Designing a minibinder for ribosomal RNA large subunit methyltransferase H

The surface our binder covers is a set of helices and a neighboring loop, with leucines and aromatic rings in the middle and charged side chains around the rim. It belongs to ribosomal RNA large subunit methyltransferase H from a Bacteroidales bacterium. Every structure and every change in binding here is computed, and none is measured.

The target sequence: MNIVLLCMGKTQMPYLKEGIHDYEKRLKHYVRFARIELPDLKNTASTPIPSIKEKEGKQLLKQVKSGDHLILFDERGSTYTSKQMSFQIEQHLQKGTKRLVFAIGGAYGFSEEIKNRAQETWSLSSLTFPHQLVRLLCIEQIYRCFTIIKRENYHHE

The starting binder: GKSAREILEEAKEELEELLEEPGTLREKVDAFKESLAERPMVEALEDDLEMFVNIMDSYADIGENASEELKEFGVVMFESMVEYLEKNQ

Predicted starting complex, target first:
């Protein structure tokens, strides 16, 4: 199974770069993992927010293949504990999901088009975070899920 | 007793003080984790605080080059937690 973390926009905040890189490195020991950061839209100063969201959604969808299982990270999604998330990821491993794609939108969130394509929507927390911080939190939680899965498999021996 | 906001503000101030002290980033993070464990639990934020601690451990493992990154990360996390409490209390 390949896991893809798909982000609308580049990570520009300096305090996130080392943390994201460290978790990416750790996660690659457990699973094939790729992080894709799409370029920010240009010339948006006069563009209405709904139009920005639709353009971002189209860019995100270009990276999503027909067979992908797409999960959006959105504060209005289902809130799972790390153990519950690990169970969901383990189910994908067991049923042979080819590509599991986690998407993080831009500052304005997701368009209806990408919401309709998504199989699931997950929330990390009831808190509101700056959208770039969500990237670090997401990758930490995905990594945590694999540590939980490995620990449980070890105890089953 | 102390409000959830007071607990968070005290924890934030302690982290800021610890980061200014001599010692390794690992020592500072470990001291903060012990101090946080002794504080009253803010149940609404238990999972968020766990994520916060896990990421602080990652920065401590990176080492001294991540000290300023941890400081800024902490500020943003505490601001998000306080904002949540203000909207939900």

The binder's third helix lies across target Y23, L136 and E140, and its fourth runs from target Y15 to the loop bearing L127 and F129. Each variant is built on, and compared with, the best design so far, which we call the incumbent.

We begin with S58Y, in the third helix, which is predicted to diminish binding sharply. The serine hydrogen-bonds to target D22 and rests against Y23. With tyrosine, the complex cannot be modelled with confidence, perhaps because the ring has no room.

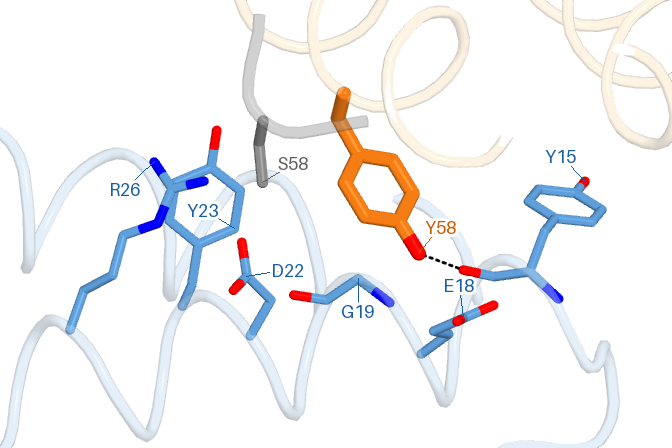
S58Y near target D22 and Y23, with the old side chain gray, the new one orange and target residues blue. Here and below, any dashes link polar atoms that lie close in one sampled model; the text goes by what most predictions agree on, which may be fewer bonds.

Next, S3E+E64Y is predicted to be beneficial. Binder position 3 makes no lasting target contact either way. In the loop between the third and fourth helices, tyrosine 64 settles against target Y15 and E18, which the glutamate did not steadily reach. Binder E50 also gains a salt bridge to target R144, while some fourth-helix contacts fade. The new ring is a plausible cause, though untested alone. This pair becomes the incumbent.

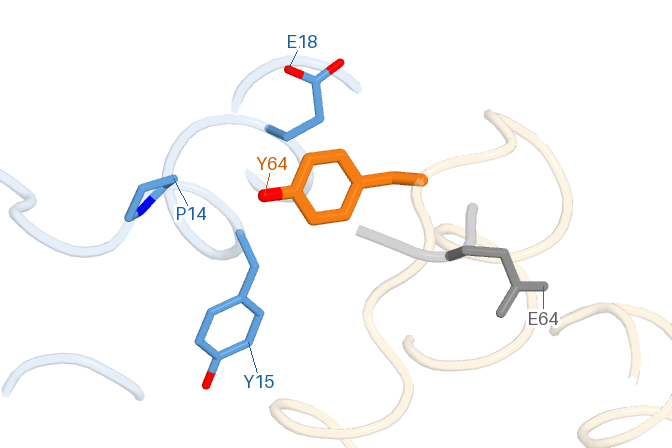
E64Y beside target P14, Y15 and E18, with the old binder laid onto the new pose.

Y59W+I62R, both in the third helix, is a far poorer predicted binder. Binder Y59 hydrogen-bonds to the backbone of target Y15 and touches its side chain, G19 and L136; tryptophan keeps only the packing against Y15. Arginine 62 adds a salt bridge to target D22, but brings positive charge near K25 and R26. Either substitution could be responsible.

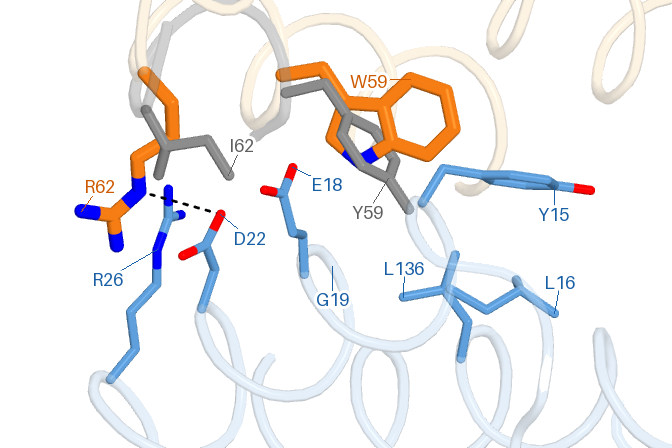
Y59W+I62R among target Y15, G19, D22, R26 and L136.

With S58L+I62F, the design is predicted to bind much worse. Leucine trades the hydrogen bond to target D22 for contact with G19, D22 and Y23, and phenylalanine reaches beyond D22 to E18. Meanwhile, binder D61 loses its salt bridge to target R26, and N54 its backbone hydrogen bond to Y23. The added bulk may displace the helix.

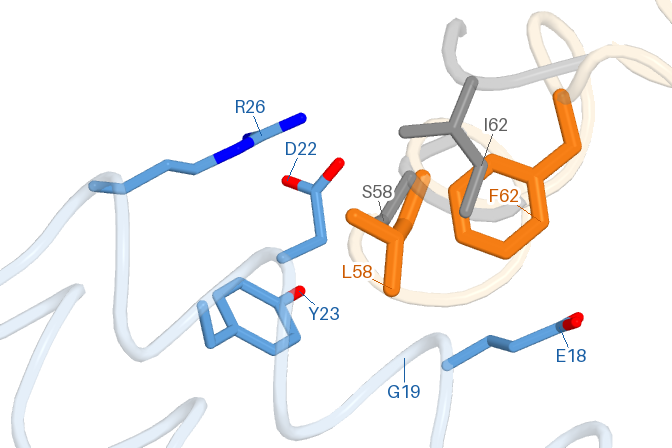
S58L+I62F facing target E18, G19, D22, Y23 and R26.

S58I+D61N is predicted to be neutral. Isoleucine lies against target D22, Y23 and R26, while the uncharged asparagine gives up the salt bridge and only grazes R26. A gain in packing may offset lost polar bonds. The incumbent stays.

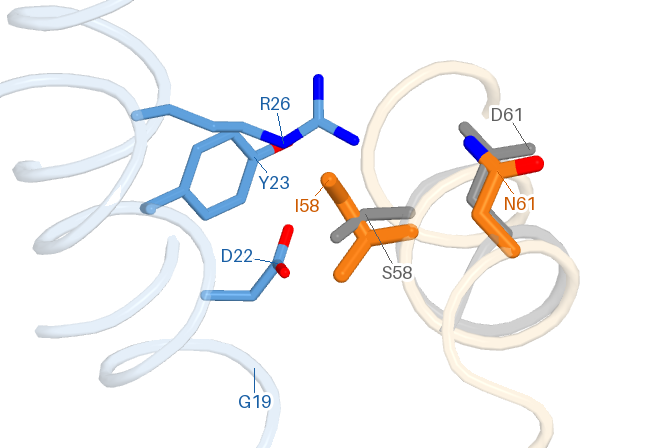
S58I+D61N beside target D22, Y23 and R26.

In the fourth helix, E69W+M77K is computed to be strongly unfavorable. Tryptophan keeps the glutamate's contact with target Y15, adds a hydrogen bond to it and reaches L133. Lysine touches target F129 as methionine did, but puts a charge beside that oily ring, which may be costly. Binder D48 also lets go of target S125 and L127.

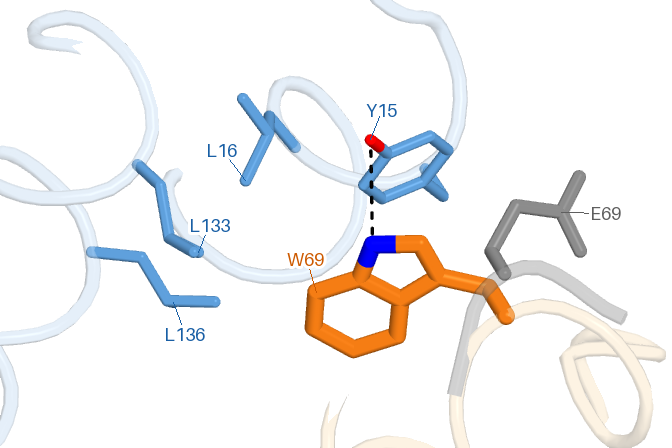
E69W near target Y15, L16, L133 and L136.

D61E leaves predicted binding essentially unchanged. Both acids form the salt bridge with target R26, whose long, flexible side chain can presumably meet either. We keep the aspartate.

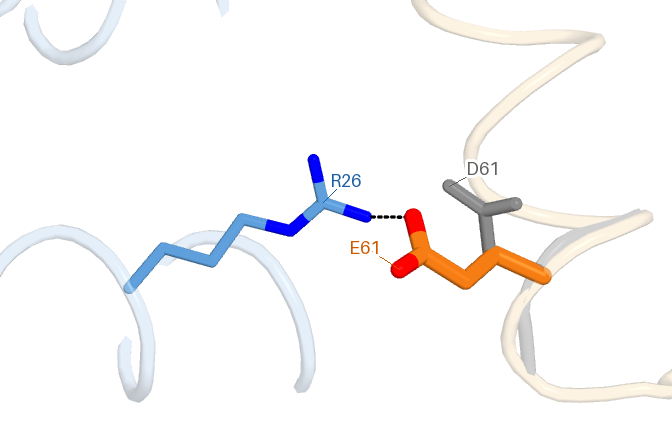
D61E opposite target R26.

For I55A, the prediction is a large loss of binding. This isoleucine, on the third helix, packs against target L136 and E140, and without it no reliable arrangement of the complex emerges. Alanine probably leaves a hollow in the middle of the interface.

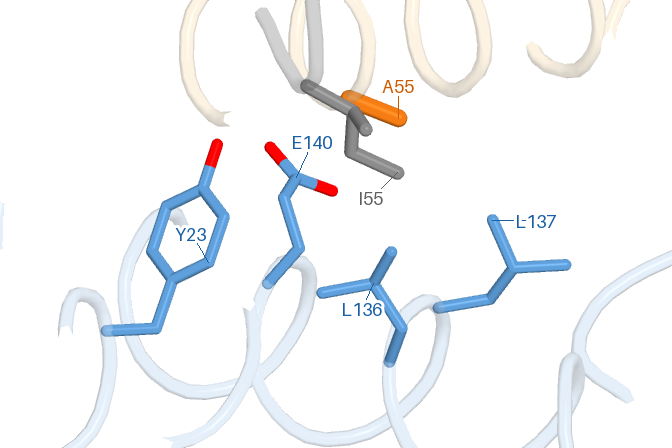
I55A facing target Y23, L136, L137 and E140.

On the same helix, D47E+N54H is predicted to bind about as well as the incumbent. Glutamate retains the contacts with target T81 and the S82 backbone, exchanging a hydrogen bond to R144 for another to S82. Histidine reproduces asparagine's hydrogen bonds to target Y23 and E140. The polar roles seem largely preserved, and neither substitution is kept.

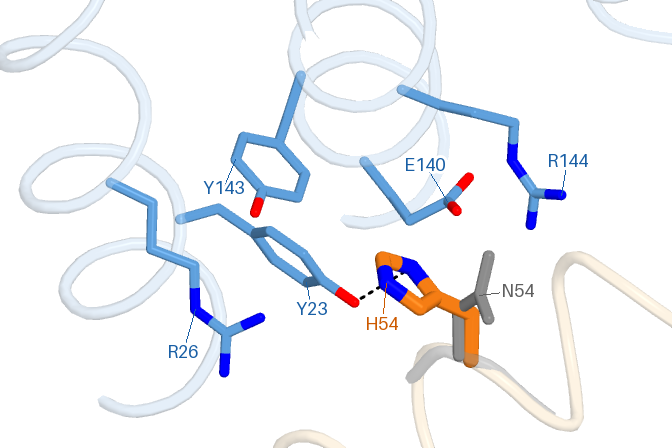
N54H among target Y23, E140 and R144.

S58L on its own is predicted to boost binding. The serine's hydrogen bond goes, but leucine spreads across target G19, D22, Y23 and R26, and the D61 salt bridge survives. Covering this patch appears to be worth more than the bond. It also suggests that the earlier S58L+I62F suffered from the phenylalanine, alone or crowded by leucine. L58 joins the incumbent.

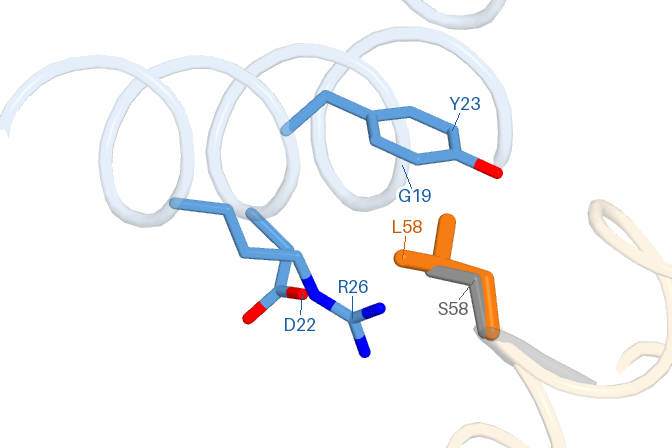
S58L against target G19, D22, Y23 and R26.

E50D+Y59L is predicted to be highly deleterious. Aspartate holds the salt bridge to target R144 but loses the glutamate's packing there. Leucine cannot make tyrosine's hydrogen bond to the target Y15 backbone, and merely brushes Y15 and G19.

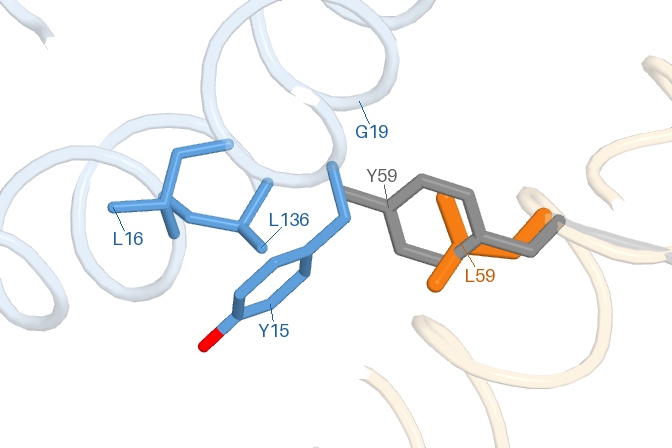
Y59L near target Y15, L16, G19 and L136.

Y59L alone is also a much poorer predicted binder, so this substitution suffices for a large drop. It touches target Y15 but loses G19 and the hydrogen bond. Since tryptophan lost these too, the site seems to need tyrosine's particular reach and hydroxyl group.

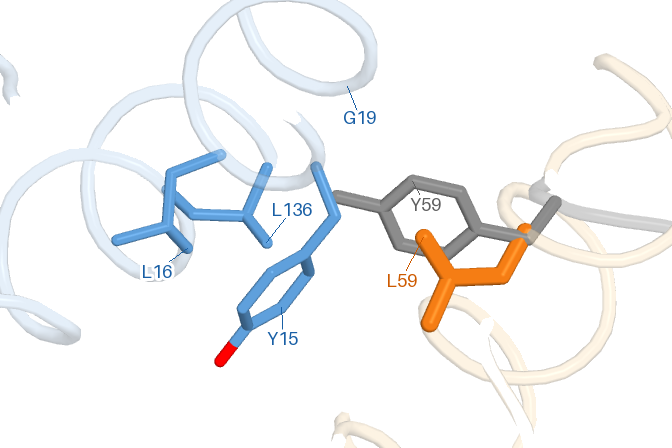
Y59L, as a single substitution, beside target Y15 and G19.

M51W+L58V is computed to be very unfavorable. Methionine 51, on the third helix, lies against target F129, L137 and E140. Tryptophan extends to L124, S125 and Q141 and hydrogen-bonds to E140 and the L137 backbone, while the shorter valine loses target G19 and R26. We cannot separate their effects, but a richer set of contacts evidently need not improve the prediction.

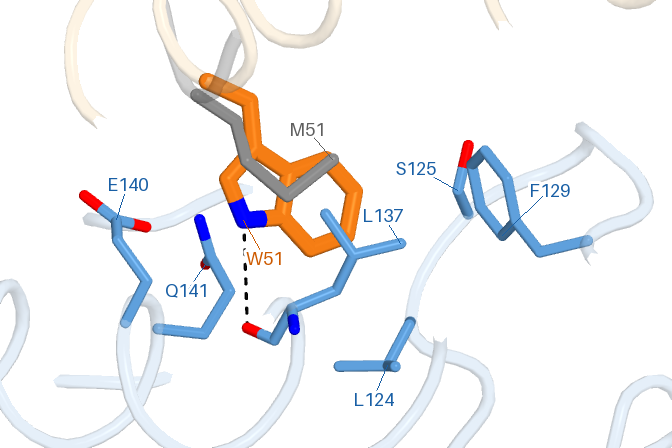
M51W among target L124, S125, F129, L137, E140 and Q141.

L58Y+S80I is predicted to bind far worse, and its placement on the target is uncertain. Tyrosine replaces the well-seated leucine, and isoleucine removes the serine that hydrogen-bonds from the fourth helix to the backbone of target T128. Tyrosine at 58 gave the same result before, so we learn little about position 80.

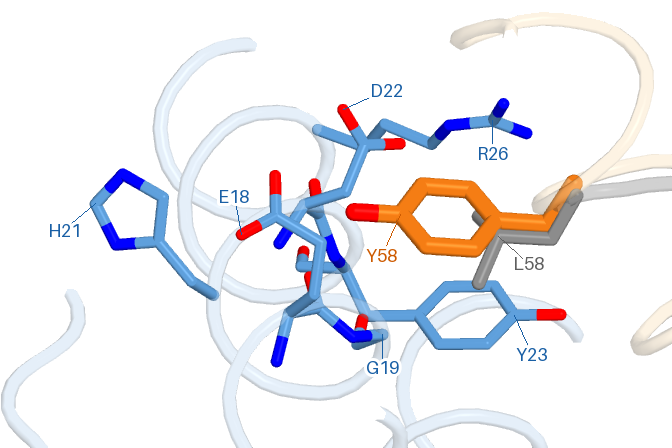
L58Y near target G19, D22, Y23 and R26, with the variant laid onto the earlier design's pose.

D57E+F73Y is a better predicted binder. Neither acid at binder position 57 steadily touches the target. On the fourth helix, tyrosine 73 keeps phenylalanine's contacts with target L133 and L137 and adds F129, while binder Y59 regains target L136. A closer fit to this hydrophobic patch may explain the gain, although the substitutions are not tested apart. Both enter the incumbent.

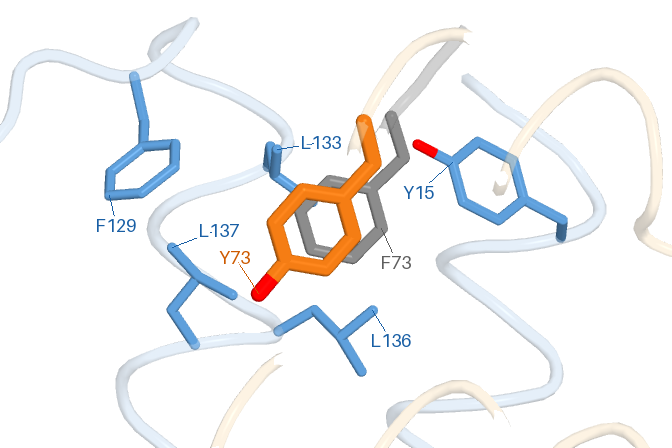
F73Y against target F129, L133 and L137.

Y64F+Y84F is predicted to be deleterious. Each ring loses its hydroxyl, yet position 64 still meets target Y15 and E18, and position 84, on the fourth helix, keeps target S126 and adds L127. The contacts do not explain the decline. Both tyrosines stay.

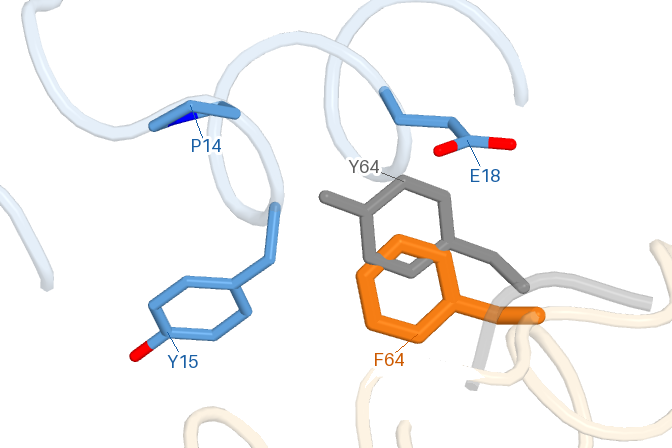
Y64F beside target P14, Y15 and E18.

The best design overall therefore carries S3E+D57E+S58L+E64Y+F73Y. Its interface is modelled with confidence, and it is predicted to bind far better than the starting design.

The final binder: GKEAREILEEAKEELEELLEEPGTLREKVDAFKESLAERPMVEALEDDLEMFVNIMELYADIGYNASEELKEYGVVMFESMVEYLEKNQ

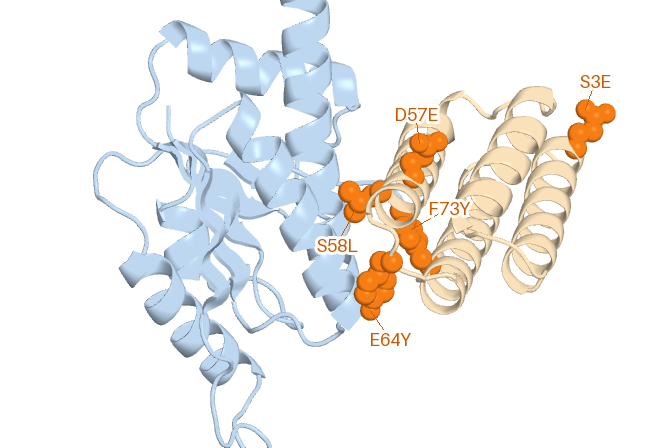
The final complex, with the target pale blue, the binder pale orange and side chains that differ from the start as orange spheres.

So what does this target want? The predictions favor a substantial hydrophobic side chain at binder position 55, against target Y23, L136 and E140, and a tyrosine at 59 that can reach the backbone of target Y15. At 58 they favor leucine, covering target G19, D22 and Y23. With less certainty, since the evidence comes from pairs, they favor tyrosine at 64 beside target Y15 and E18, tyrosine at 73 on F129, L133 and L137, and keeping binder M51, I62, M77 and Y84. The polar rim looks more forgiving: binder E50 pairs with target R144, and either acid at 61 serves R26.

The predictions argue against alanine at 55, leucine at 59, tyrosine at 58, and phenylalanine at 62 alongside L58. They also counsel caution with tryptophan at 51, 59 or 69 and positive charge at 62 or 77, each seen only in a pair with much weaker predicted binding.